Mutating a nanobody against a bacterial DUF1064 protein

The target was a bacterial DUF1064 domain-containing protein: MKTPLRPRHKFHAKPTVNDGIRFASKKEAARYETLKLLQTAGEVLFFLRQTRFHLPGGTSWACDFLVFWADDHVSVEDVKGMRTEAFKRAKKQVEALYPIEIEEL

The starting binder was a nanobody (VHH): EVQLVESGGGLVQPGGSLTLSCAASGFTFSKFLMAWYRQAPGKKRELVAYIIVNGIAVYMKSVKGRFTISRDNAKNSVYLQMNSLRAEDTAVYYCAALGPGSPSDYWGQGTLVTVSS

Here is the predicted structure of the unmutated complex.
């Protein structure tokens, strides 16, 4: 099968349709579109992408979405297909240091 | 276990009406934005209408004035009343619950609506 997908990174539709954002997976892109709808509907106040949490030793971990909901809760979302050992360690560290629970989507 | 089960699809003539129902279980229904999406053969799934937690409904241009979405939190159900149906409304219709929590998005299996003379 030909992989004419190389020009896809240059498609003008990506900046227009995806707000100029390239996502690592279709699942992450779909969640972004869902969060935009929820924001338009007033259920999400706003959300941030790729938000870093600082950890001991000068390291950090970035969630996919940090979401501020209209009912005053905040969620930290990670959109993943696989739980690596590195991810499990980072989740444990972040949840120990910050008053949050990482939501794996 | 979360379930969204659509029903009410079928064959109807142009200009006819159908009511779709979606019964939800396994989550706090009243906290979720409920939406109807549809997917016609060979096309991408598209949003049709949604109804927010407080009951305000929003419709896409293609269905505004013809479709009415409503919810009954006591019955954990959302409905789509479809009037003045056209051939271009032919699609599989999906119920979706969008909101907080893990998992955050729930989808039904779909119900087929065919508008044909």
């Amino acid at each position: 099968m030909k992989t004419p997908l190389r020009p896809r990174h240059k498609f003008h539709a990506k900046p227009t349709v995806n707000d100029g954002i390239r996502f690592a997976s279709k699942k992450e892109a779909a969640r972004y579109e869902t969060l935009k709808l929820l924001q338009t509907a007033g259920e999400v106040l706003f959300f941030l992408r790729q938000t870093r949490f600082h950890l001991p030793g000068g390291t950090s971990w970035a969630c996919d979405f940090l979401v501020f909901w209209a009912d005053d809760h905040v969620s930290v979302e990670d959109v993943k297909g696989m739980r690596t050992e590195a991810f499990k360690r980072a989740k444990k560290q972040v949840e120990a240091l910050y008053p949050i629970e990482i939501e794996e989507l | 276990e979360v379930q969204l089960v659509e029903s009410g699809g079928g064959l109807v003539q142009p200009g006819g009406s159908l009511t779709l129902s979606c019964a939800a279980s396994g989550f706090t229904f009243s906290k979720f934005l409920m939406a109807w999406y549809r997917q016609a053969p060979g096309k991408k799934r598209e949003l049709v209408a949604y109804i927010i937690v407080n009951g305000i409904a929003v419709y896409m241009k293609s269905v505004k004035g013809r479709f009415t979405i409503s919810r009954d939190n006591a019955k954990n159900s959302v409905y789509l009343q479809m009037n003045s149906l056209r051939a271009e409304d032919t699609a599989v219709y999906y119920c979706a619950a969008l909101g907080p929590g893990s998992p955050s998005d729930y989808w039904g299996q779909g119900t087929l609506v065919t508008v044909s003379s």

The site combined a helical stretch of the target (Arg31, Thr34, Leu37, Leu38, Thr40 and Ala41) with strand residues Trp69, His73 and Glu77 and loop residues Glu43, Glu103 and Leu105. Numbering here is sequential along each chain and follows no antibody scheme.

All structures and binding outcomes were computed, and none was checked by experiment. A script made each variant from the best design so far, called the template. The first template was the starting nanobody, which could not be reliably placed on the target.

The first variant changed the binder's serine 102 to threonine, in CDR3, and was predicted to be neutral. Threonine keeps the hydroxyl and adds a methyl group. Neither version had a dependable pose, and the template kept its serine.

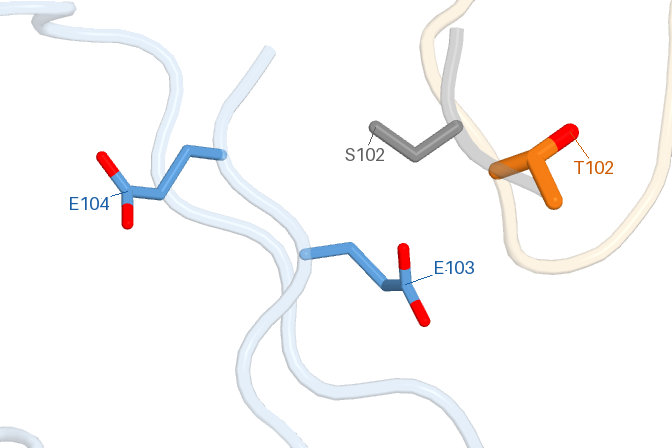
Serine 102 to threonine, with the old side chain in gray, the new one in orange and target residues Glu103 and Glu104 in blue. These views use one predicted model apiece and draw its polar contacts as dashes; the text goes by what most predictions agree on, which may be fewer bonds.

Mutating valine 53 to threonine, in CDR2, was predicted to boost binding. A credible pose emerged, with Thr53 resting against the target's Glu43 and hydrogen bonding to it through both backbone and side chain. Threonine has nearly the shape of valine but swaps a methyl for a hydroxyl, which probably made it a better partner for a carboxylate. This variant became the template.

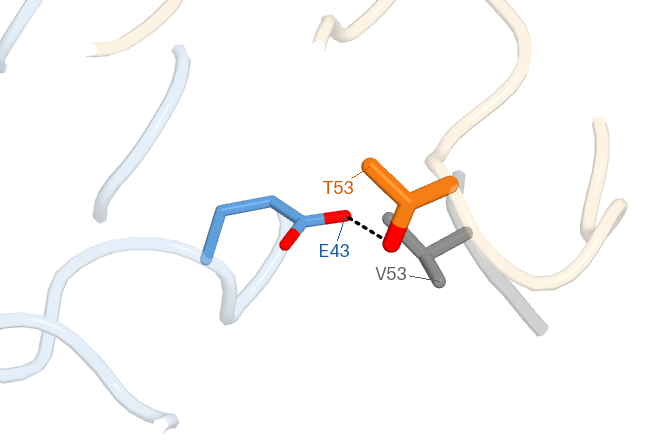
Valine 53 to threonine, with the target's Glu43.

Next came tyrosine 50 to aspartate, glycine 99 to histidine and proline 100 to asparagine, and computed binding went down sharply. In the template, Tyr50 of CDR2 lay against the target's Leu37 and Ala41. In CDR3, the Gly99 backbone hydrogen bonded to target Arg31, and Pro100 leaned on target Trp69. The variant could not be placed, perhaps because polar groups now faced hydrophobic surfaces, though no single mutation could be blamed.

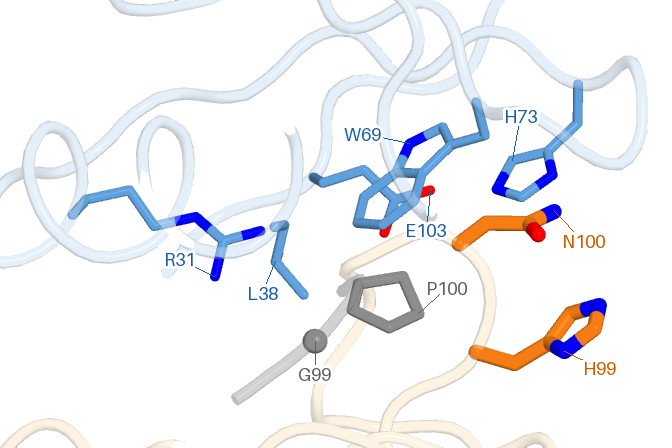
Proline 100 to asparagine and glycine 99 to histidine, with target residues including Arg31 and Trp69.

Changing proline 100 to leucine, proline 103 to asparagine and aspartate 105 to leucine was predicted to be strongly deleterious. The binder's Pro103 had no consistent partner, but Asp105, also in CDR3, had formed a salt bridge with target Arg31 while touching and hydrogen bonding to Thr34. Leucine can supply neither polar interaction, one plausible reason that no reliable pose remained.

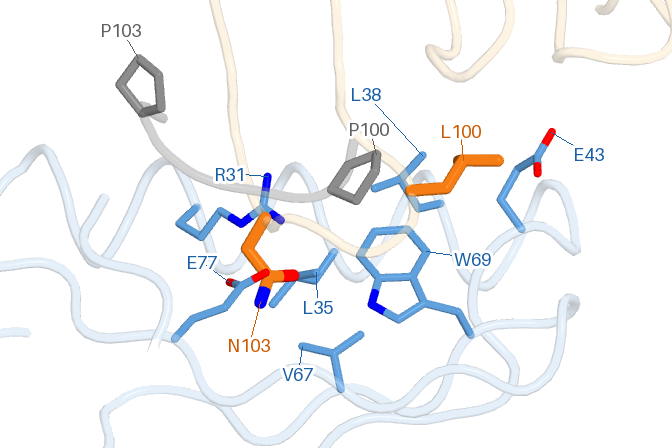
Proline 100 to leucine and proline 103 to asparagine, overlaid on the template's pose, with target residues including Arg31, Trp69 and Glu77.

With leucine 98 to phenylalanine, in CDR3, computed binding stayed about level. Leucine had touched Thr34 on the target helix, and the larger ring also reached Leu37 and Leu38. The wider hydrophobic contact brought no clear predicted gain, so the template was unchanged.

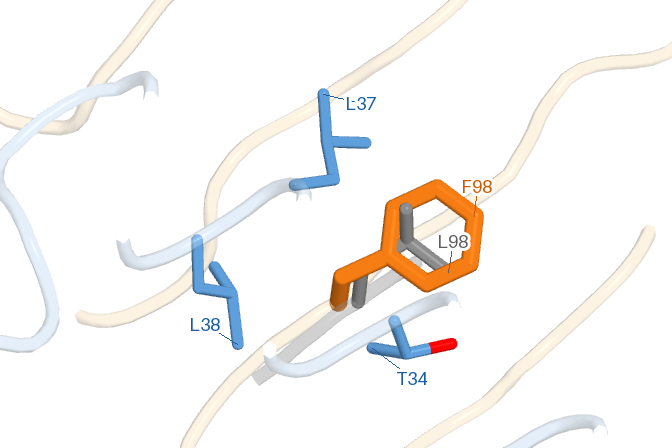
Leucine 98 to phenylalanine, with the target's Thr34, Leu37 and Leu38.

Tyrosine 50 to methionine was expected to reduce affinity greatly. The tyrosine had covered target Leu37 and Ala41, and without it the binder's placement became uncertain. Methionine is hydrophobic too, which suggested that this patch preferred tyrosine's broad, rigid ring to a flexible chain.

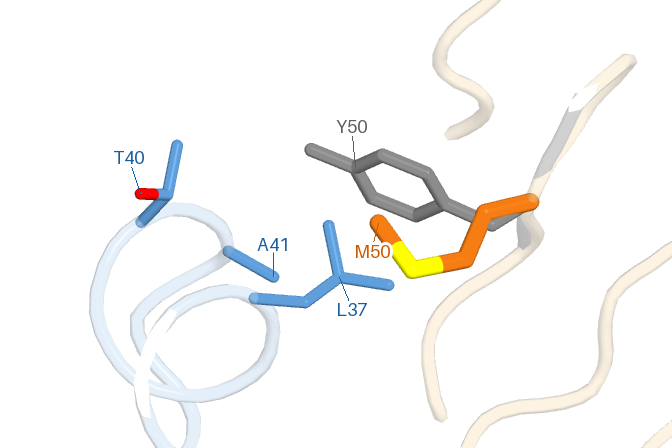
Tyrosine 50 to methionine, overlaid on the template's pose, with the target's Leu37, Thr40 and Ala41.

A variant combining isoleucine 52 to phenylalanine, serine 102 to phenylalanine and serine 104 to aspartate was predicted to diminish binding severely. Ile52, in CDR2, had only grazed target Ala41 and Glu43. Ser102 had hydrogen bonded to the backbone of target Glu104, and Ser104 had sat against target Leu105. No trustworthy pose survived. Crowding by the rings, the lost hydroxyls or a new negative charge near glutamates could each have contributed.

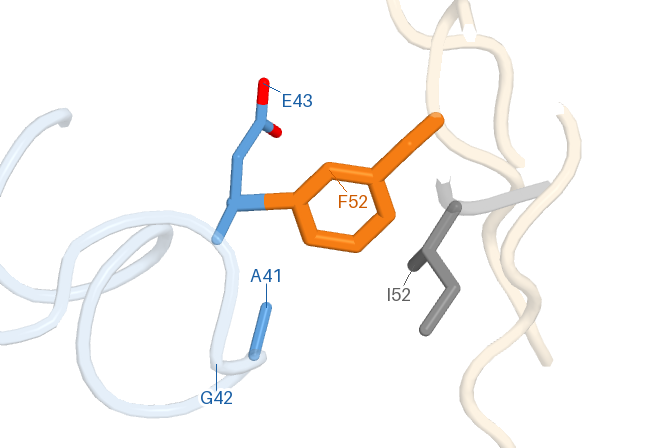
Isoleucine 52 to phenylalanine, with the target's Ala41, Gly42 and Glu43.

Computed binding went down steeply for proline 103 to methionine. Contacts did not explain this, since the proline had no steady hold on the target and the variant could not be placed. Proline restricts the backbone, so it may have helped keep CDR3 in shape.

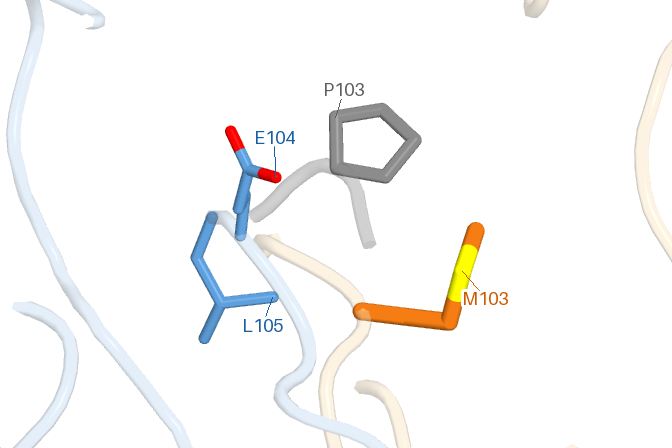
Proline 103 to methionine, overlaid on the template's pose, with the target's Glu104 and Leu105.

Together, isoleucine 52 to threonine, threonine 53 to valine and serine 102 to glycine were predicted to be deleterious. The variant lacked the hydroxyls that had bonded to target Glu43 and the Glu104 backbone, and its pose was unresolved. Returning to the starting valine might have been enough to cause the decline, but the effects could not be separated.

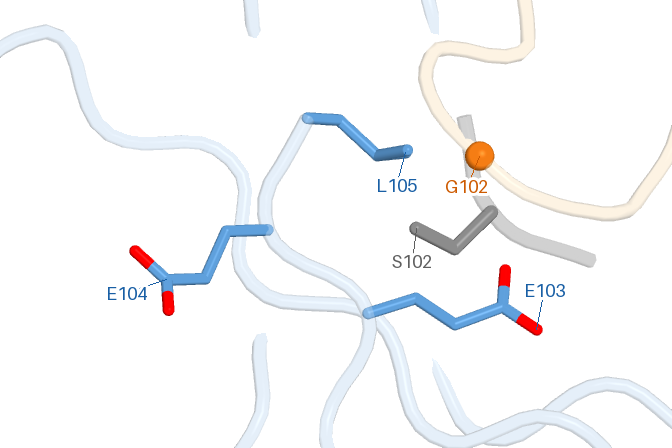
Serine 102 to glycine, with the target's Glu103, Glu104 and Leu105.

Glycine 101 to methionine, in CDR3, was predicted to diminish binding. The glycine's backbone had hydrogen bonded to target Glu103, whereas the variant had no convincing placement. Glycine permits backbone angles that other residues resist, and the loop may have needed them to make that bond.

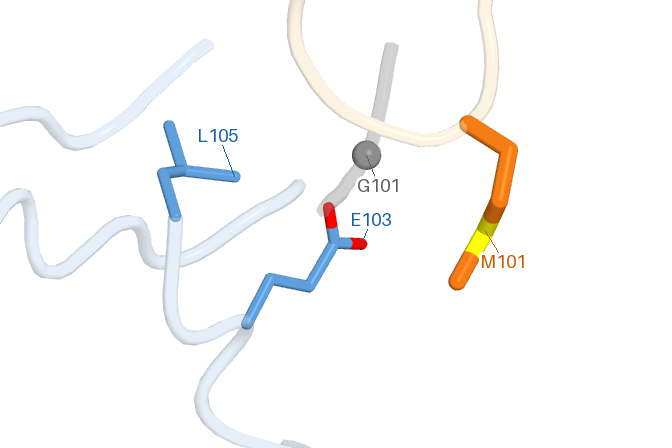
Glycine 101 to methionine, with the target's Glu103 and Leu105.

The next variant carried leucine 33 to methionine, leucine 98 to asparagine and proline 100 to lysine, and was expected to reduce affinity substantially. In the template, Leu33 of CDR1 met target Leu38, Leu98 met Thr34, and Pro100 met Trp69. Introducing an amide and a charge into this largely nonpolar packing probably helped unsettle the pose, which could no longer be defined.

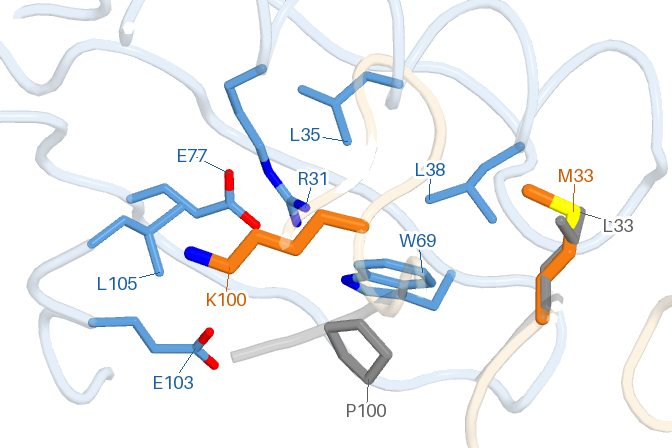
Proline 100 to lysine and leucine 33 to methionine, overlaid on the template's pose, with target residues including Leu38 and Trp69.

On its own, proline 100 to methionine sent computed binding down. Proline's compact ring had rested on target Trp69, and the longer side chain left the binder without a reliable position. Hydrophobicity alone was apparently not enough here.

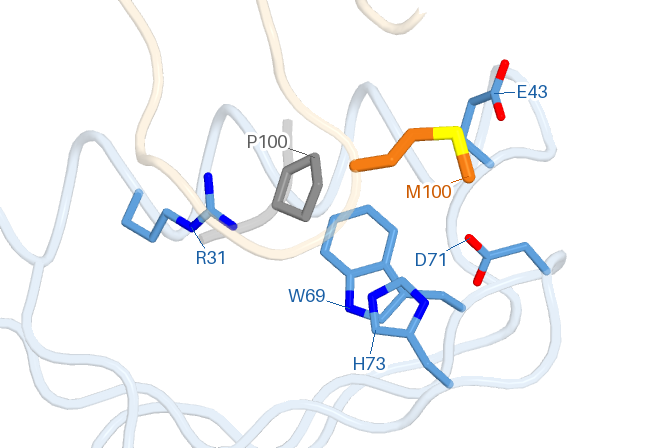
Proline 100 to methionine, with target residues including Glu43, Trp69 and His73.

Threonine 53 to arginine, glycine 99 to lysine and aspartate 105 to threonine were jointly predicted to be highly deleterious. Arginine might seem a natural partner for target Glu43, but no dependable pose supported that pairing. Gly99 and Asp105 had both engaged target Arg31, so adding a positive charge there while removing a negative one may have turned attraction into repulsion.

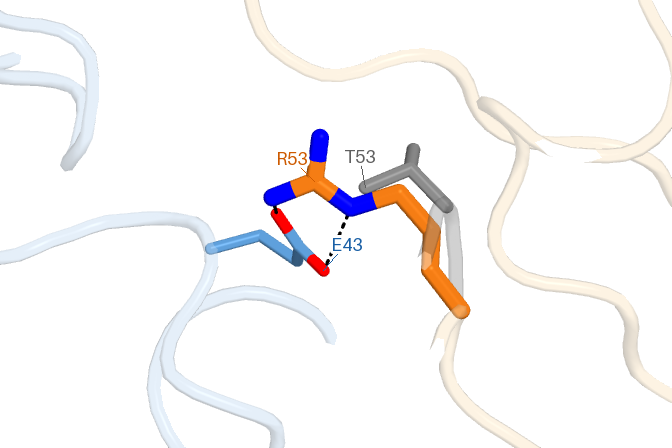
Threonine 53 to arginine, with the target's Glu43.

When threonine 53 to arginine came with glycine 99 to methionine and glycine 101 to serine, computed binding again went far down. The original residues had hydrogen bonded to the target's Glu43, Arg31 and Glu103, respectively, and the variant could not be positioned. Losing the threonine hydroxyl and giving both glycines side chains were each plausible causes.

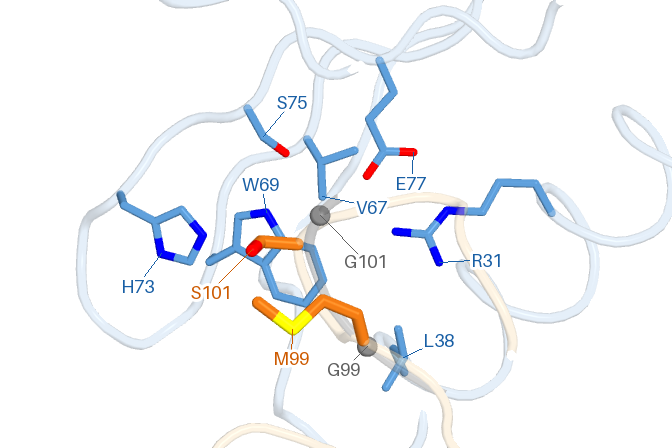
Glycine 101 to serine and glycine 99 to methionine, overlaid on the template's pose, with target residues including Arg31, Leu38 and Trp69.

Isoleucine 52 to threonine, tried alone, was predicted to boost binding greatly. Like isoleucine, the threonine only brushed target Ala41 and Glu43, although the binder's Leu33 gained a contact with Glu43. These small changes hardly explained so large an effect. A smaller, more polar residue may simply have sat more comfortably beside the glutamate. The earlier variant containing this mutation had evidently been held back by its companions at 53 and 102. The new template carried Thr52 and Thr53.

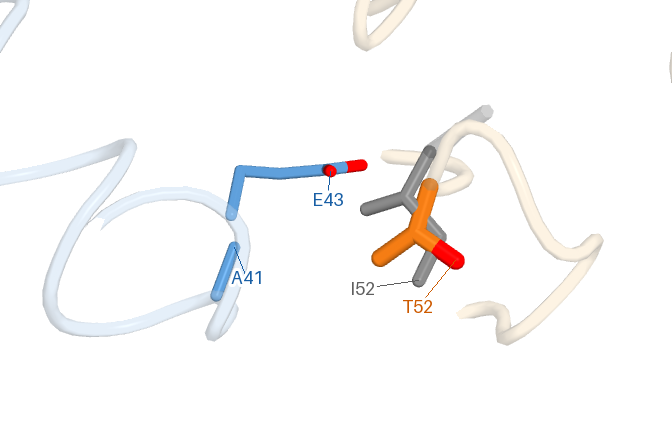
Isoleucine 52 to threonine, with the target's Ala41 and Glu43.

Adding valine 58 to serine, leucine 98 to phenylalanine and proline 100 to valine was expected to enhance affinity. Position 58, in CDR2, had no lasting target contact before or after. Phe98 touched target Thr34 and Leu37, whereas leucine in this template had also reached Leu38. Val100 kept the contact with target Trp69 and added Glu43, and the binder's Pro103 now settled against target Glu77, Glu103 and Leu105. In exchange, Leu33 lost its contact with Glu43, and Gly99 its bond to Arg31. CDR3 seemed to have reseated, though no one mutation could be credited. All three entered the template.

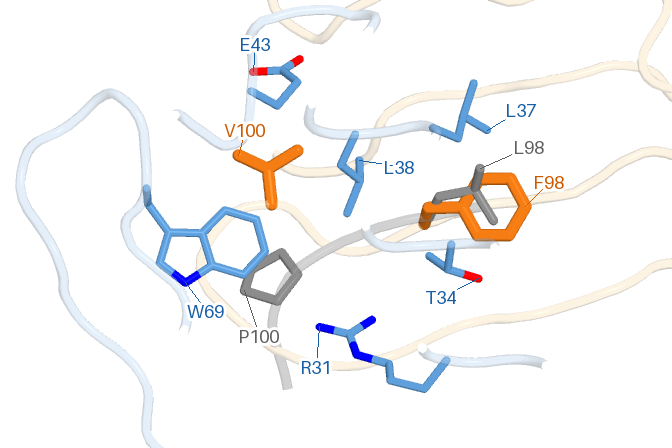
Leucine 98 to phenylalanine and proline 100 to valine, with target residues including Thr34, Leu37, Glu43 and Trp69.

Threonine 53 to lysine was predicted to diminish binding sharply. Threonine's hydrogen bonds and close packing with target Glu43 gave way to a glancing touch. Although lysine offered the opposite charge, the glutamate appeared to prefer a short side chain with a well-placed hydroxyl.

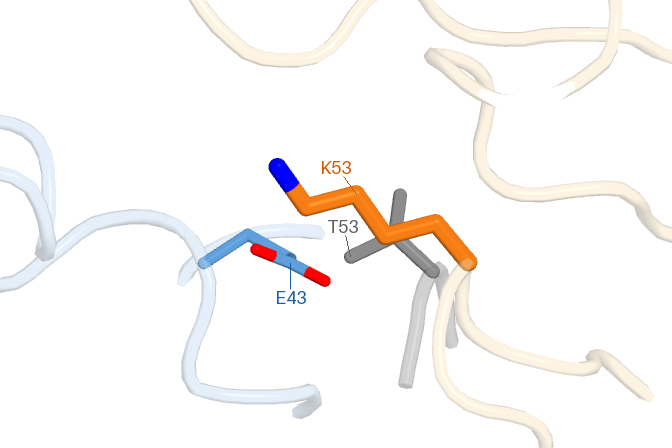
Threonine 53 to lysine, with the target's Glu43.

With tyrosine 50 to phenylalanine, serine 102 to glycine and aspartate 105 to lysine, computed binding went down by a wide margin. The pose shifted, and none of the new residues held a steady contact. Position 50 lost target Leu37 and Ala41, position 102 its faint touch on Arg31 and Trp69, and position 105 its bonds to Arg31 and Thr34. The binder's Thr53 and Pro103 also lost packing. Reversing the charge beside Arg31 was a likely contributor, but it was not tested alone.

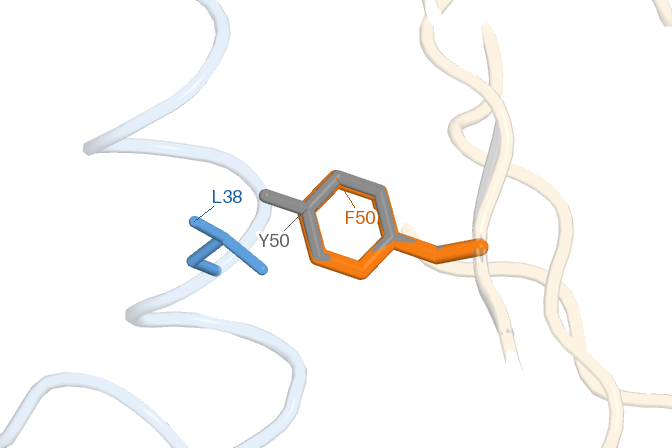
Tyrosine 50 to phenylalanine, with the template overlaid on the variant's pose and the target's Leu38 drawn.

The best design overall carried five mutations: isoleucine 52 to threonine, valine 53 to threonine, valine 58 to serine, leucine 98 to phenylalanine and proline 100 to valine. Its predicted binding was far better than the starting nanobody's, and its interface was modelled with moderate confidence.

Its sequence was: EVQLVESGGGLVQPGGSLTLSCAASGFTFSKFLMAWYRQAPGKKRELVAYITTNGIASYMKSVKGRFTISRDNAKNSVYLQMNSLRAEDTAVYYCAAFGVGSPSDYWGQGTLVTVSS

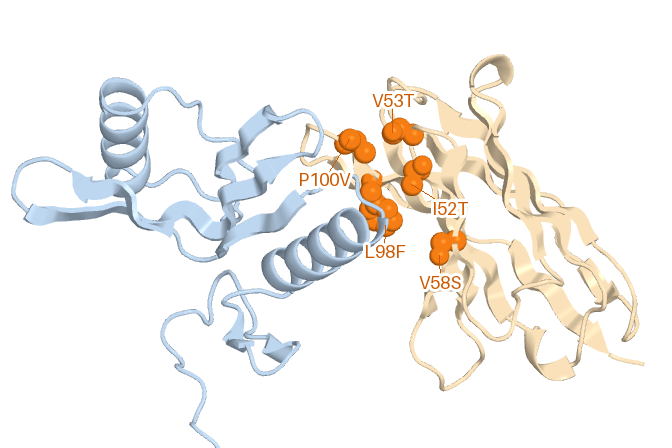
The final complex, with the target in pale blue, the binder in pale orange and the side chains that differ from the start as orange spheres.

Against this target, the predictions favored small, polar side chains near Glu43. Binder Thr53 supplied the hydrogen bonds, Thr52 helped despite little direct contact, and each improved predicted binding as a single mutation. Along the target helix, the favored arrangement had binder Tyr50 on Leu37 and Ala41, Leu33 on Leu38, leucine or phenylalanine at 98 against Thr34, and an acidic Asp105 paired with Arg31. Elsewhere in CDR3, it had a compact nonpolar residue at 100 against target Trp69, glycine at 101, and Pro103 against target Glu77, Glu103 and Leu105.

Single mutations argued against lysine or valine at binder position 53 and against methionine at 50, 100, 101 or 103. Replacing Gly99 or Asp105, or putting polar residues at 98 or 100, also looked unfavorable, although that evidence came only from combined mutations. Overall, the predictions favored side chains that fitted the local shape over longer ones that merely matched the target's charge or hydrophobicity.